Researcher: The target is a GGDEF domain-containing protein from Lactobacillus: MEKSEFLSENDLLTGIRNRNYYQHEINNLLQAAQESVTYVFCDVNGLHETNNKFGHEAGDRMLIALASELAKSFGQDMSFRFGGDEFLAIALDERLDKVQAKSDQILSNLKKQCYHVSIGIKQAKADHLNVSDLLYQADKAMRKSKEEFYKKAESDRQAR

The starting minibinder is: MSELERLLAELRAMRQRLLQMQKELYEQDAIVKAGGGRNPEDVAELDRMLDEYLAALQARPAKFKEFDRVAAAQ

A model of the two together, with the target as the first chain:
Amino acid sequence: MEKSEFLSENDLLTGIRNRNYYQHEINNLLQAAQESVTYVFCDVNGLHETNNKFGHEAGDRMLIALASELAKSFGQDMSFRFGGDEFLAIALDERLDKVQAKSDQILSNLKKQCYHVSIGIKQAKADHLNVSDLLYQADKAMRKSKEEFYKKAESDRQAR
Amino acid sequence: MSELERLLAELRAMRQRLLQMQKELYEQDAIVKAGGGRNPEDVAELDRMLDEYLAALQARPAKFKEFDRVAAAQ
């Protein structure tokens, strides 16, 4: 049953936790928080375009690279792939500016590989935690960052 | 066939093998779960299949690095 548990808990492409693990374990994981919980919601920009232009092997590389950066910065047990190109990392009892600095480093490392990722960050106090709202707000912040990325890309193309 | 085209074909084949192995892993897991974990041969097969999958997965970084090196030389 140990290997069956591995399959139910982990994303086979990236090796980080999967959506099923998040859904079943999130309340237990968050019980360890004493002061704050921070959600770092991520999306890989242009995955479908990369797959179409350069093949699914190239898309896989993008996903694996993001997962590796998240696991390194937030830990494998607090890093999740929800499916497709959406990822979550969770920091317990860390200052927001430290989480922001980790996220900026992830963006920098991935940009060196020509990978662009949109990140949304939201922190909540542990004693007033609404998990669904925290996820929603981090997702919303990520979507805003993604919109700004594509607006800049369109503007740069038109200025040429 | 150029060296870059050969490497891309190898990467594609490796990916297709990994996808097939994933499918087989989930099918074997269903067999183990249907038996309630009570059949040691089914559990051992799942163990072997997962080890093989992880080994195949770990072979990809070296192949991507080889591809990148050849691509940069062209």
């Amino acid at each position: 049953m140990e290997k069956s548990e591995f399959l139910s808990e982990n994303d086979l492409l990236t090796g980080i936790r999967n959506r099923n693990y998040y859904q079943h374990e999130i309340n237990n994981l968050l019980q360890a928080a004493q002061e704050s919980v921070t959600y770092v919601f991520c999306d890989v920009n242009g995955l479908h375009e990369t797959n179409n232009k350069f093949g699914h092997e190239a898309g896989d590389r993008m996903l694996i690279a993001l997962a590796s950066e998240l696991a390194k910065s937030f830990g494998q047990d607090m890093s999740f792939r929800f499916g497709g190109d959406e990822f979550l990392a969770i920091a317990l009892d860390e200052r927001l500016d430290k989480v922001q600095a980790k996220s900026d480093q992830i963006l920098s490392n991935l940009k060196k590989q020509c990978y662009h990722v949109s990140i949304g960050i939201k922190q909540a106090k542990a004693d007033h935690l609404n998990v669904s709202d925290l996820l929603y707000q981090a997702d919303k912040a990520m979507r805003k960052s993604k919109e700004e990325f594509y607006k800049k890309a369109e503007s740069d193309r038109q200025a040429r | 066939m150029s060296e870059l085209e050969r490497l891309l074909a190898e990467l594609r084949a490796m990916r297709q093998r990994l996808l097939q192995m994933q499918k087989e892993l989930y099918e074997q897991d269903a067999i183990v779960k249907a038996g309630g974990g009570r059949n040691p041969e089914d559990v051992a097969e799942l163990d072997r299949m997962l080890d093989e999958y992880l080994a195949a997965l770990q072979a990809r970084p070296a192949k991507f690095k080889e591809f990148d090196r050849v691509a940069a030389a062209q």

Modeller: However plausible, these structures and binding effects are all computed, not measured.

Researcher: Would L11D/L57R/R60K/F64L outcompete the starting design for the target?

Modeller: No, it is predicted to lose badly. In the starting binder, Arg60 forms a salt bridge with target Asp60, and Phe64 rests against target Glu57 and Arg61. Binder Leu11 grazes target Glu57, and binder Leu57 grazes target Leu12 and Leu13. The variant cannot be placed reliably, but putting an acid beside an acid and a charge beside leucines may contribute.

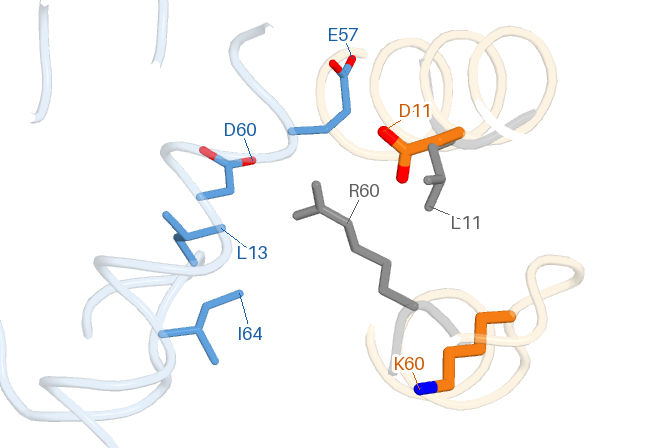
R60K and L11D overlaid on the starting pose near target Leu13, Glu57, Asp60 and Ile64, with old side chains gray, new ones orange and target residues blue. Here and below, any dashes link polar atoms that lie close in one sampled model; the text follows the consensus of the predictions, so the two can differ.

Researcher: Does K33R/F64Y favour binding or disfavour it?

Modeller: It strongly disfavours it in the prediction. Binder Lys33 only brushes target Ser4, while F64Y adds a hydroxyl to the ring lying against target Glu57 and Arg61. Burying that polar group could be costly, but no dependable complex emerges to show which mutation matters.

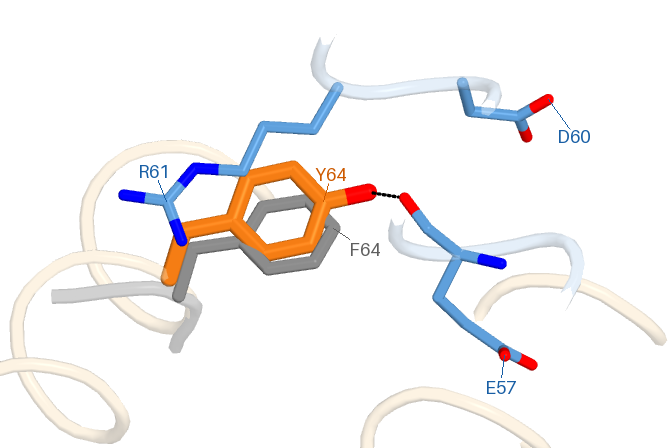
F64Y beside target Glu57, Asp60 and Arg61.

Researcher: Does L50F retain less affinity than the starting design?

Modeller: No, it is predicted to hold more, and becomes the working design. On the binder's second helix, Leu50 meets target Lys3 and Phe6. Phenylalanine keeps both and reaches target Leu7, suggesting that the larger ring covers this hydrophobic patch better. Elsewhere, binder Tyr26 also meets Leu7 and binder Lys33 hydrogen-bonds to target Ser8, while binder Asp47 stops packing against Lys3.

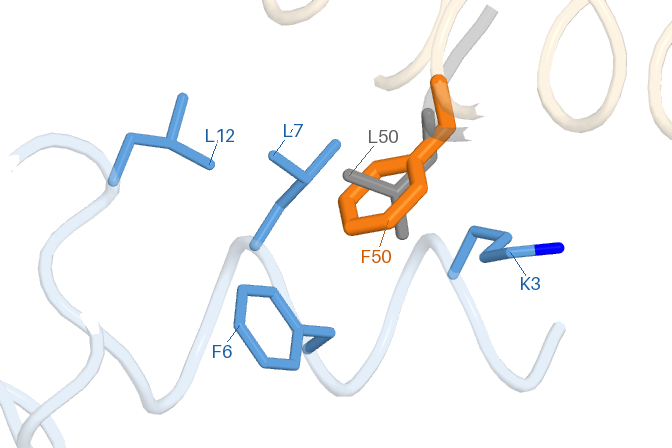
L50F among target Lys3, Phe6, Leu7 and Leu12.

Researcher: Does L57F improve binding, or is it a liability?

Modeller: Neither; it is modelled as neutral, so binder Leu57 stays. The leucine skims target Leu12, whereas phenylalanine settles against target Leu13, and binder Lys33 gains a hydrogen bond to target Ser4. These added contacts bring no evident benefit.

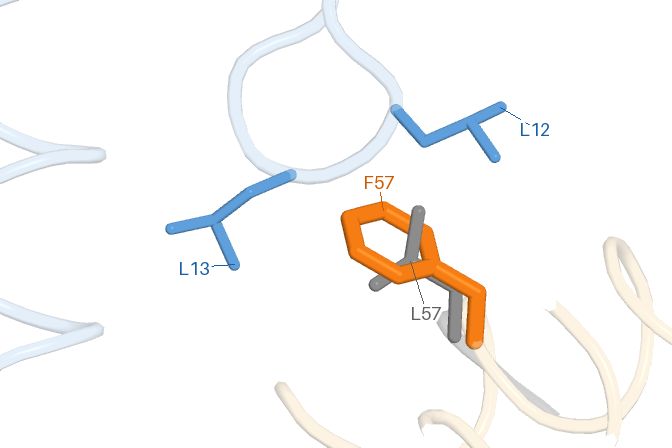
L57F next to target Leu12 and Leu13.

Researcher: What's the binding verdict on L8Q/R60Y?

Modeller: Favourable: stronger predicted binding, and both mutations join the working design. On the first helix, Leu8 has no lasting target contact, but glutamine hydrogen-bonds to target Glu57. On the second, Tyr60 replaces arginine's salt bridge to target Asp60 with a hydrogen bond, still packs there, and reaches target Ile64. Tyrosine may suit this partly polar, partly greasy surface, though either mutation could explain the gain.

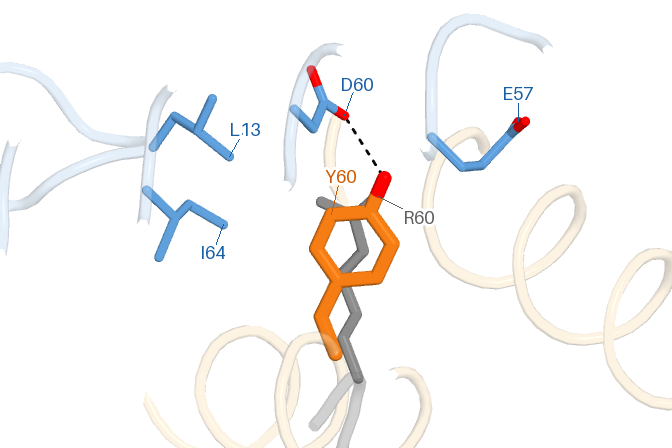
R60Y with target Leu13, Glu57, Asp60 and Ile64.

Researcher: Does Y60H/F64E bind more tightly than the working design?

Modeller: No, it is expected to bind far less tightly, and its placement is uncertain. Histidine may be too short to span target Asp60 and Ile64 as binder Tyr60 does. F64E removes the ring lying on target Arg61 and brings negative charge near the target's acidic Glu57 and Asp60.

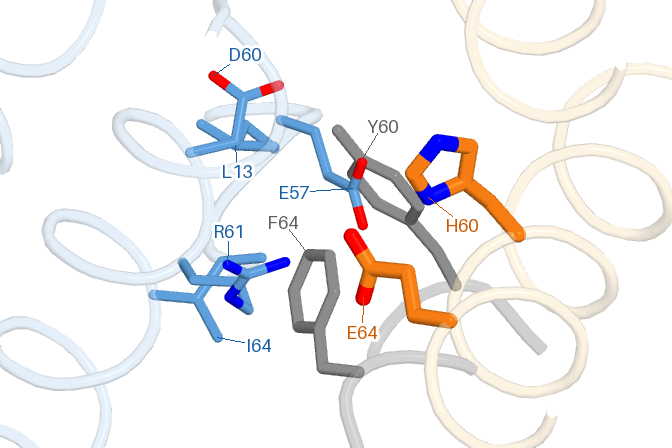
F64E and Y60H near target Glu57, Asp60, Arg61 and Ile64.

Researcher: Would F50L/Y53T/L57Y/F64Y outcompete the working design?

Modeller: No, the prediction is that it would lose. Binder Leu50 gives up target Leu7, and Thr53 hardly reaches target Leu12, losing tyrosine's packing and its hydrogen bond to that backbone. Binder Tyr57 does pack against target Leu12 and Leu13, and Tyr64 hydrogen-bonds to the backbone of target Glu57 and Ala58. Those gains apparently cannot offset the losses.

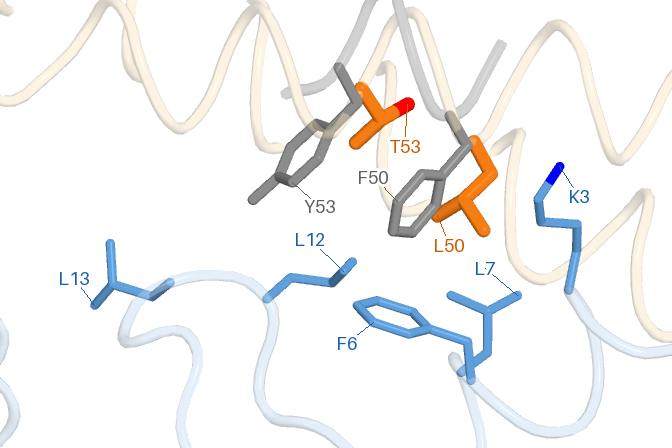
F50L and Y53T with target Lys3, Phe6, Leu7, Leu12 and Leu13.

Researcher: Does L19K/D29E/F50L/F64L favour binding or disfavour it?

Modeller: It heavily disfavours predicted binding, leaving no trustworthy arrangement. Binder Leu19 has no steady partner, but Asp29 hydrogen-bonds to target Ser4, Phe50 covers target Lys3, Phe6 and Leu7, and Phe64 leans on target Arg61. Lengthening the acid and removing both rings probably disturbs several contacts together.

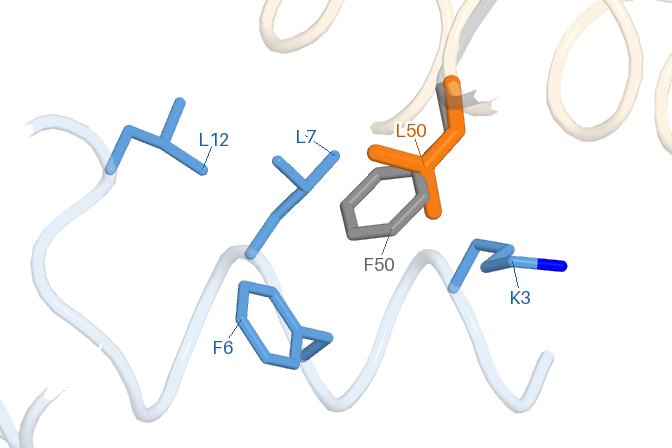
F50L overlaid on the earlier pose, near target Lys3, Phe6, Leu7 and Leu12.

Researcher: Does L25M/D29E retain less affinity than the working design?

Modeller: Yes, its computed affinity is much lower. Both first-helix positions still touch target Leu7, and Glu29 keeps the hydrogen bond to target Ser4. However, it no longer packs against that serine, and binder Phe50 loses Leu7. The longer side chains may spoil a close fit, although such modest changes don't fully explain the drop.

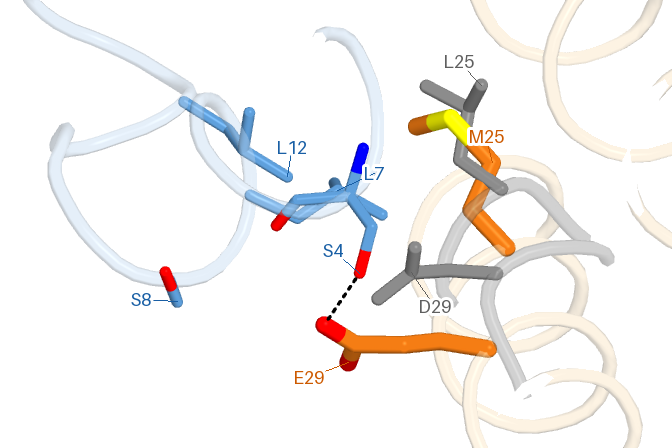
D29E and L25M beside target Ser4, Leu7, Ser8 and Leu12.

Researcher: What's the verdict on Q8H/Q22M/Y60K/F64S?

Modeller: Unfavourable: far weaker predicted binding. It replaces binder Gln8, which hydrogen-bonds to target Glu57, and Gln22, which lies against target Leu12. It also strips the rings covering target Asp60, Arg61 and Ile64. Flexible lysine and small serine seem poor substitutes, but their contacts cannot be assigned reliably.

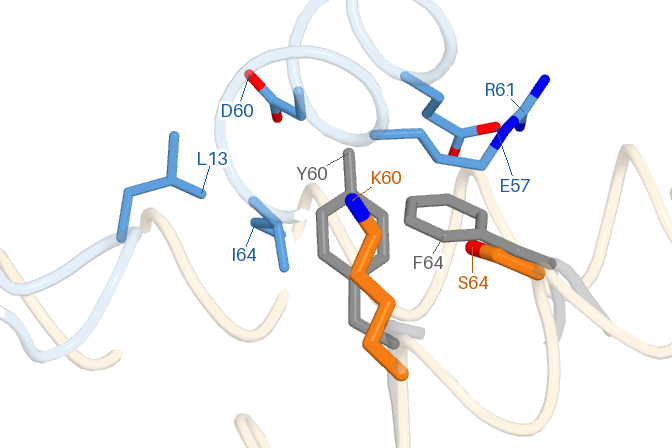
Y60K and F64S near target Glu57, Asp60, Arg61 and Ile64.

Researcher: Does L25V/D51E/Y60M/D68N bind more tightly than the working design?

Modeller: No, far less tightly, as modelled. Binder Met60 loses tyrosine's contacts with target Asp60 and Ile64, Asn68 loses the salt bridge to target Arg61, and Gln8 releases target Glu57. These losses cluster on one target helix and seemingly outweigh binder Val25 adding target Leu12 and binder Glu51 pairing with target Lys3.

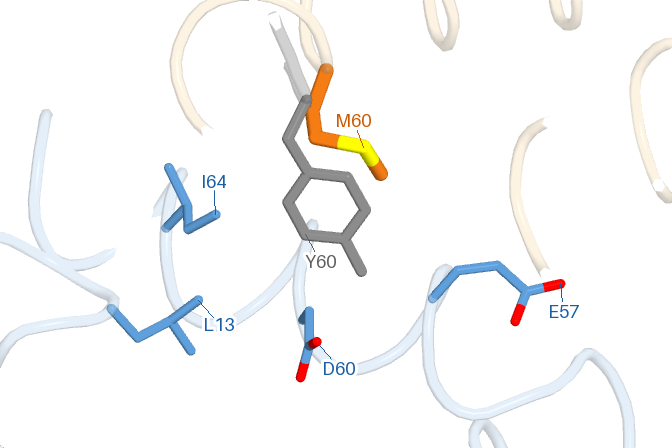
Y60M with target Leu13, Glu57, Asp60 and Ile64.

Researcher: Does R12L/F50L/Y53W/F64Y hold the target more tightly?

Modeller: No, its predicted hold is much weaker. Binder Arg12 normally lies against target Glu57, while Phe50, Tyr53 and Phe64 engage target Leu7, Leu12 and Arg61, respectively. Both ends of the interface change at once, and without a credible bound structure the cause stays open.

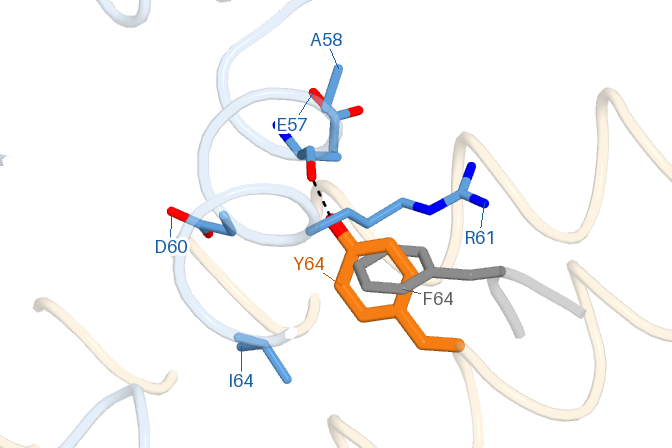
F64Y near target Glu57, Ala58, Asp60, Arg61 and Ile64.

Researcher: Would R12D/L25V/Q28M/D29E outcompete the working design?

Modeller: No, it is expected to lose by a wide margin. Binder Gln28 has no stable contact, but R12D puts an acid where arginine meets target Glu57, which could cause repulsion. L25V and D29E may also upset the fit around target Leu7 and Ser4. The new geometry is too uncertain to confirm either idea.

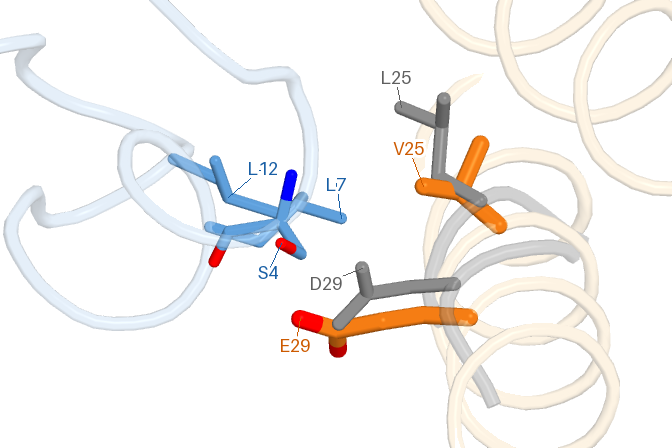
D29E and L25V beside target Ser4, Leu7 and Leu12.

Researcher: Does Q16A/Y53W/P61E/F67L favour binding or disfavour it?

Modeller: It favours it in the prediction, and all four mutations enter the working design. Binder Trp53 gives up tyrosine's hydrogen bond to the target Leu12 backbone, but keeps the packing and adds target Phe6. The other three positions previously had no steady contact: binder Glu61 now meets target Ile64, Leu67 brushes target Arg61, and Ala16 remains unengaged. Binder Asp51 also regains a salt bridge to target Lys3, while Gln8 loses its bond to target Glu57.

The broader ring may help, and removing proline may steady the second helix. Neither is isolated, and Y53W also appears in a design that fares badly.

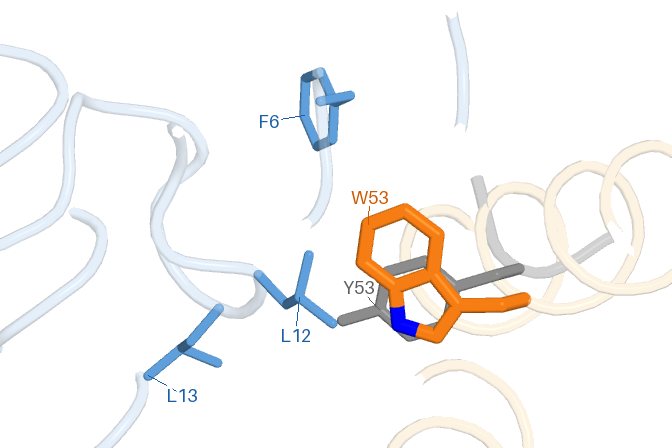
Y53W among target Phe6, Leu12 and Leu13.

Researcher: Does D47N retain less affinity than the working design?

Modeller: No, predicted affinity is about the same, and binder Asp47 stays. Neutral asparagine loses the salt bridge to target Lys3 and only grazes it, suggesting this charge pair contributes little.

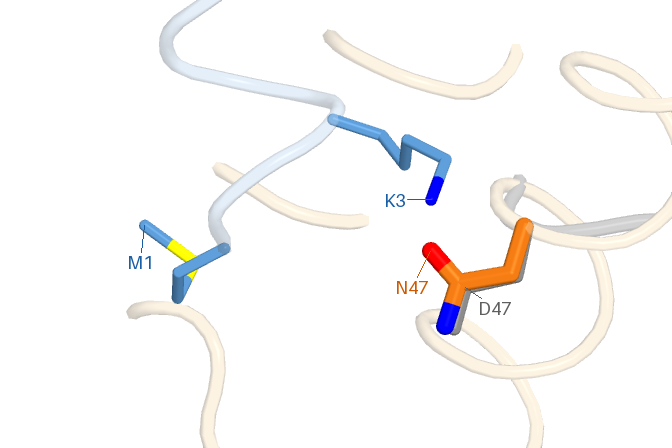
D47N beside target Met1 and Lys3.

Researcher: Does D51N improve binding, or is it a liability?

Modeller: Neither; the computed effect is neutral, and binder Asp51 stays. Again a salt bridge to target Lys3 fades to a glancing contact. Binder Asp47 and Asp51 share that lysine, so perhaps either suffices.

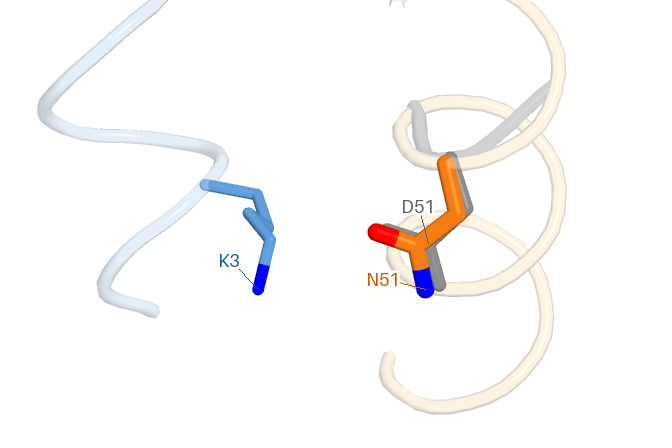
D51N beside target Lys3.

Researcher: Which design is best overall?

Modeller: The one carrying L8Q/Q16A/L50F/Y53W/R60Y/P61E/F67L, with a confidently modelled interface and far better predicted binding than the start: MSELERLQAELRAMRARLLQMQKELYEQDAIVKAGGGRNPEDVAELDRMFDEWLAALQAYEAKFKELDRVAAAQ

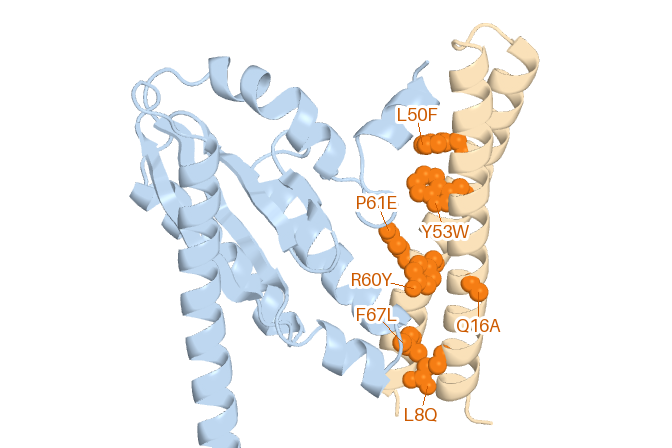
The final complex, with the target pale blue, the binder pale orange and side chains that differ from the start as orange spheres.

Researcher: What does this target want from a binder?

Modeller: The predictions favour covering two patches. Around target Phe6, Leu7 and Leu12, they favour large aromatics at binder positions 50 and 53, with Phe50 the only individually isolated gain. Binder Gln22, Leu25 and Tyr26 add packing, and the short Asp29 hydrogen-bonds to target Ser4. Along target Glu57, Asp60 and Arg61, they favour the hydrogen-bonding ring of binder Tyr60 and the plain ring of Phe64, flanked by salt bridges from binder Arg15 and Asp68.

They argue against shrinking those aromatics, replacing binder Phe64, lengthening Asp29, or placing acids near target Glu57, though all those warnings come from combined mutations. Either salt bridge to target Lys3 appears dispensable on its own.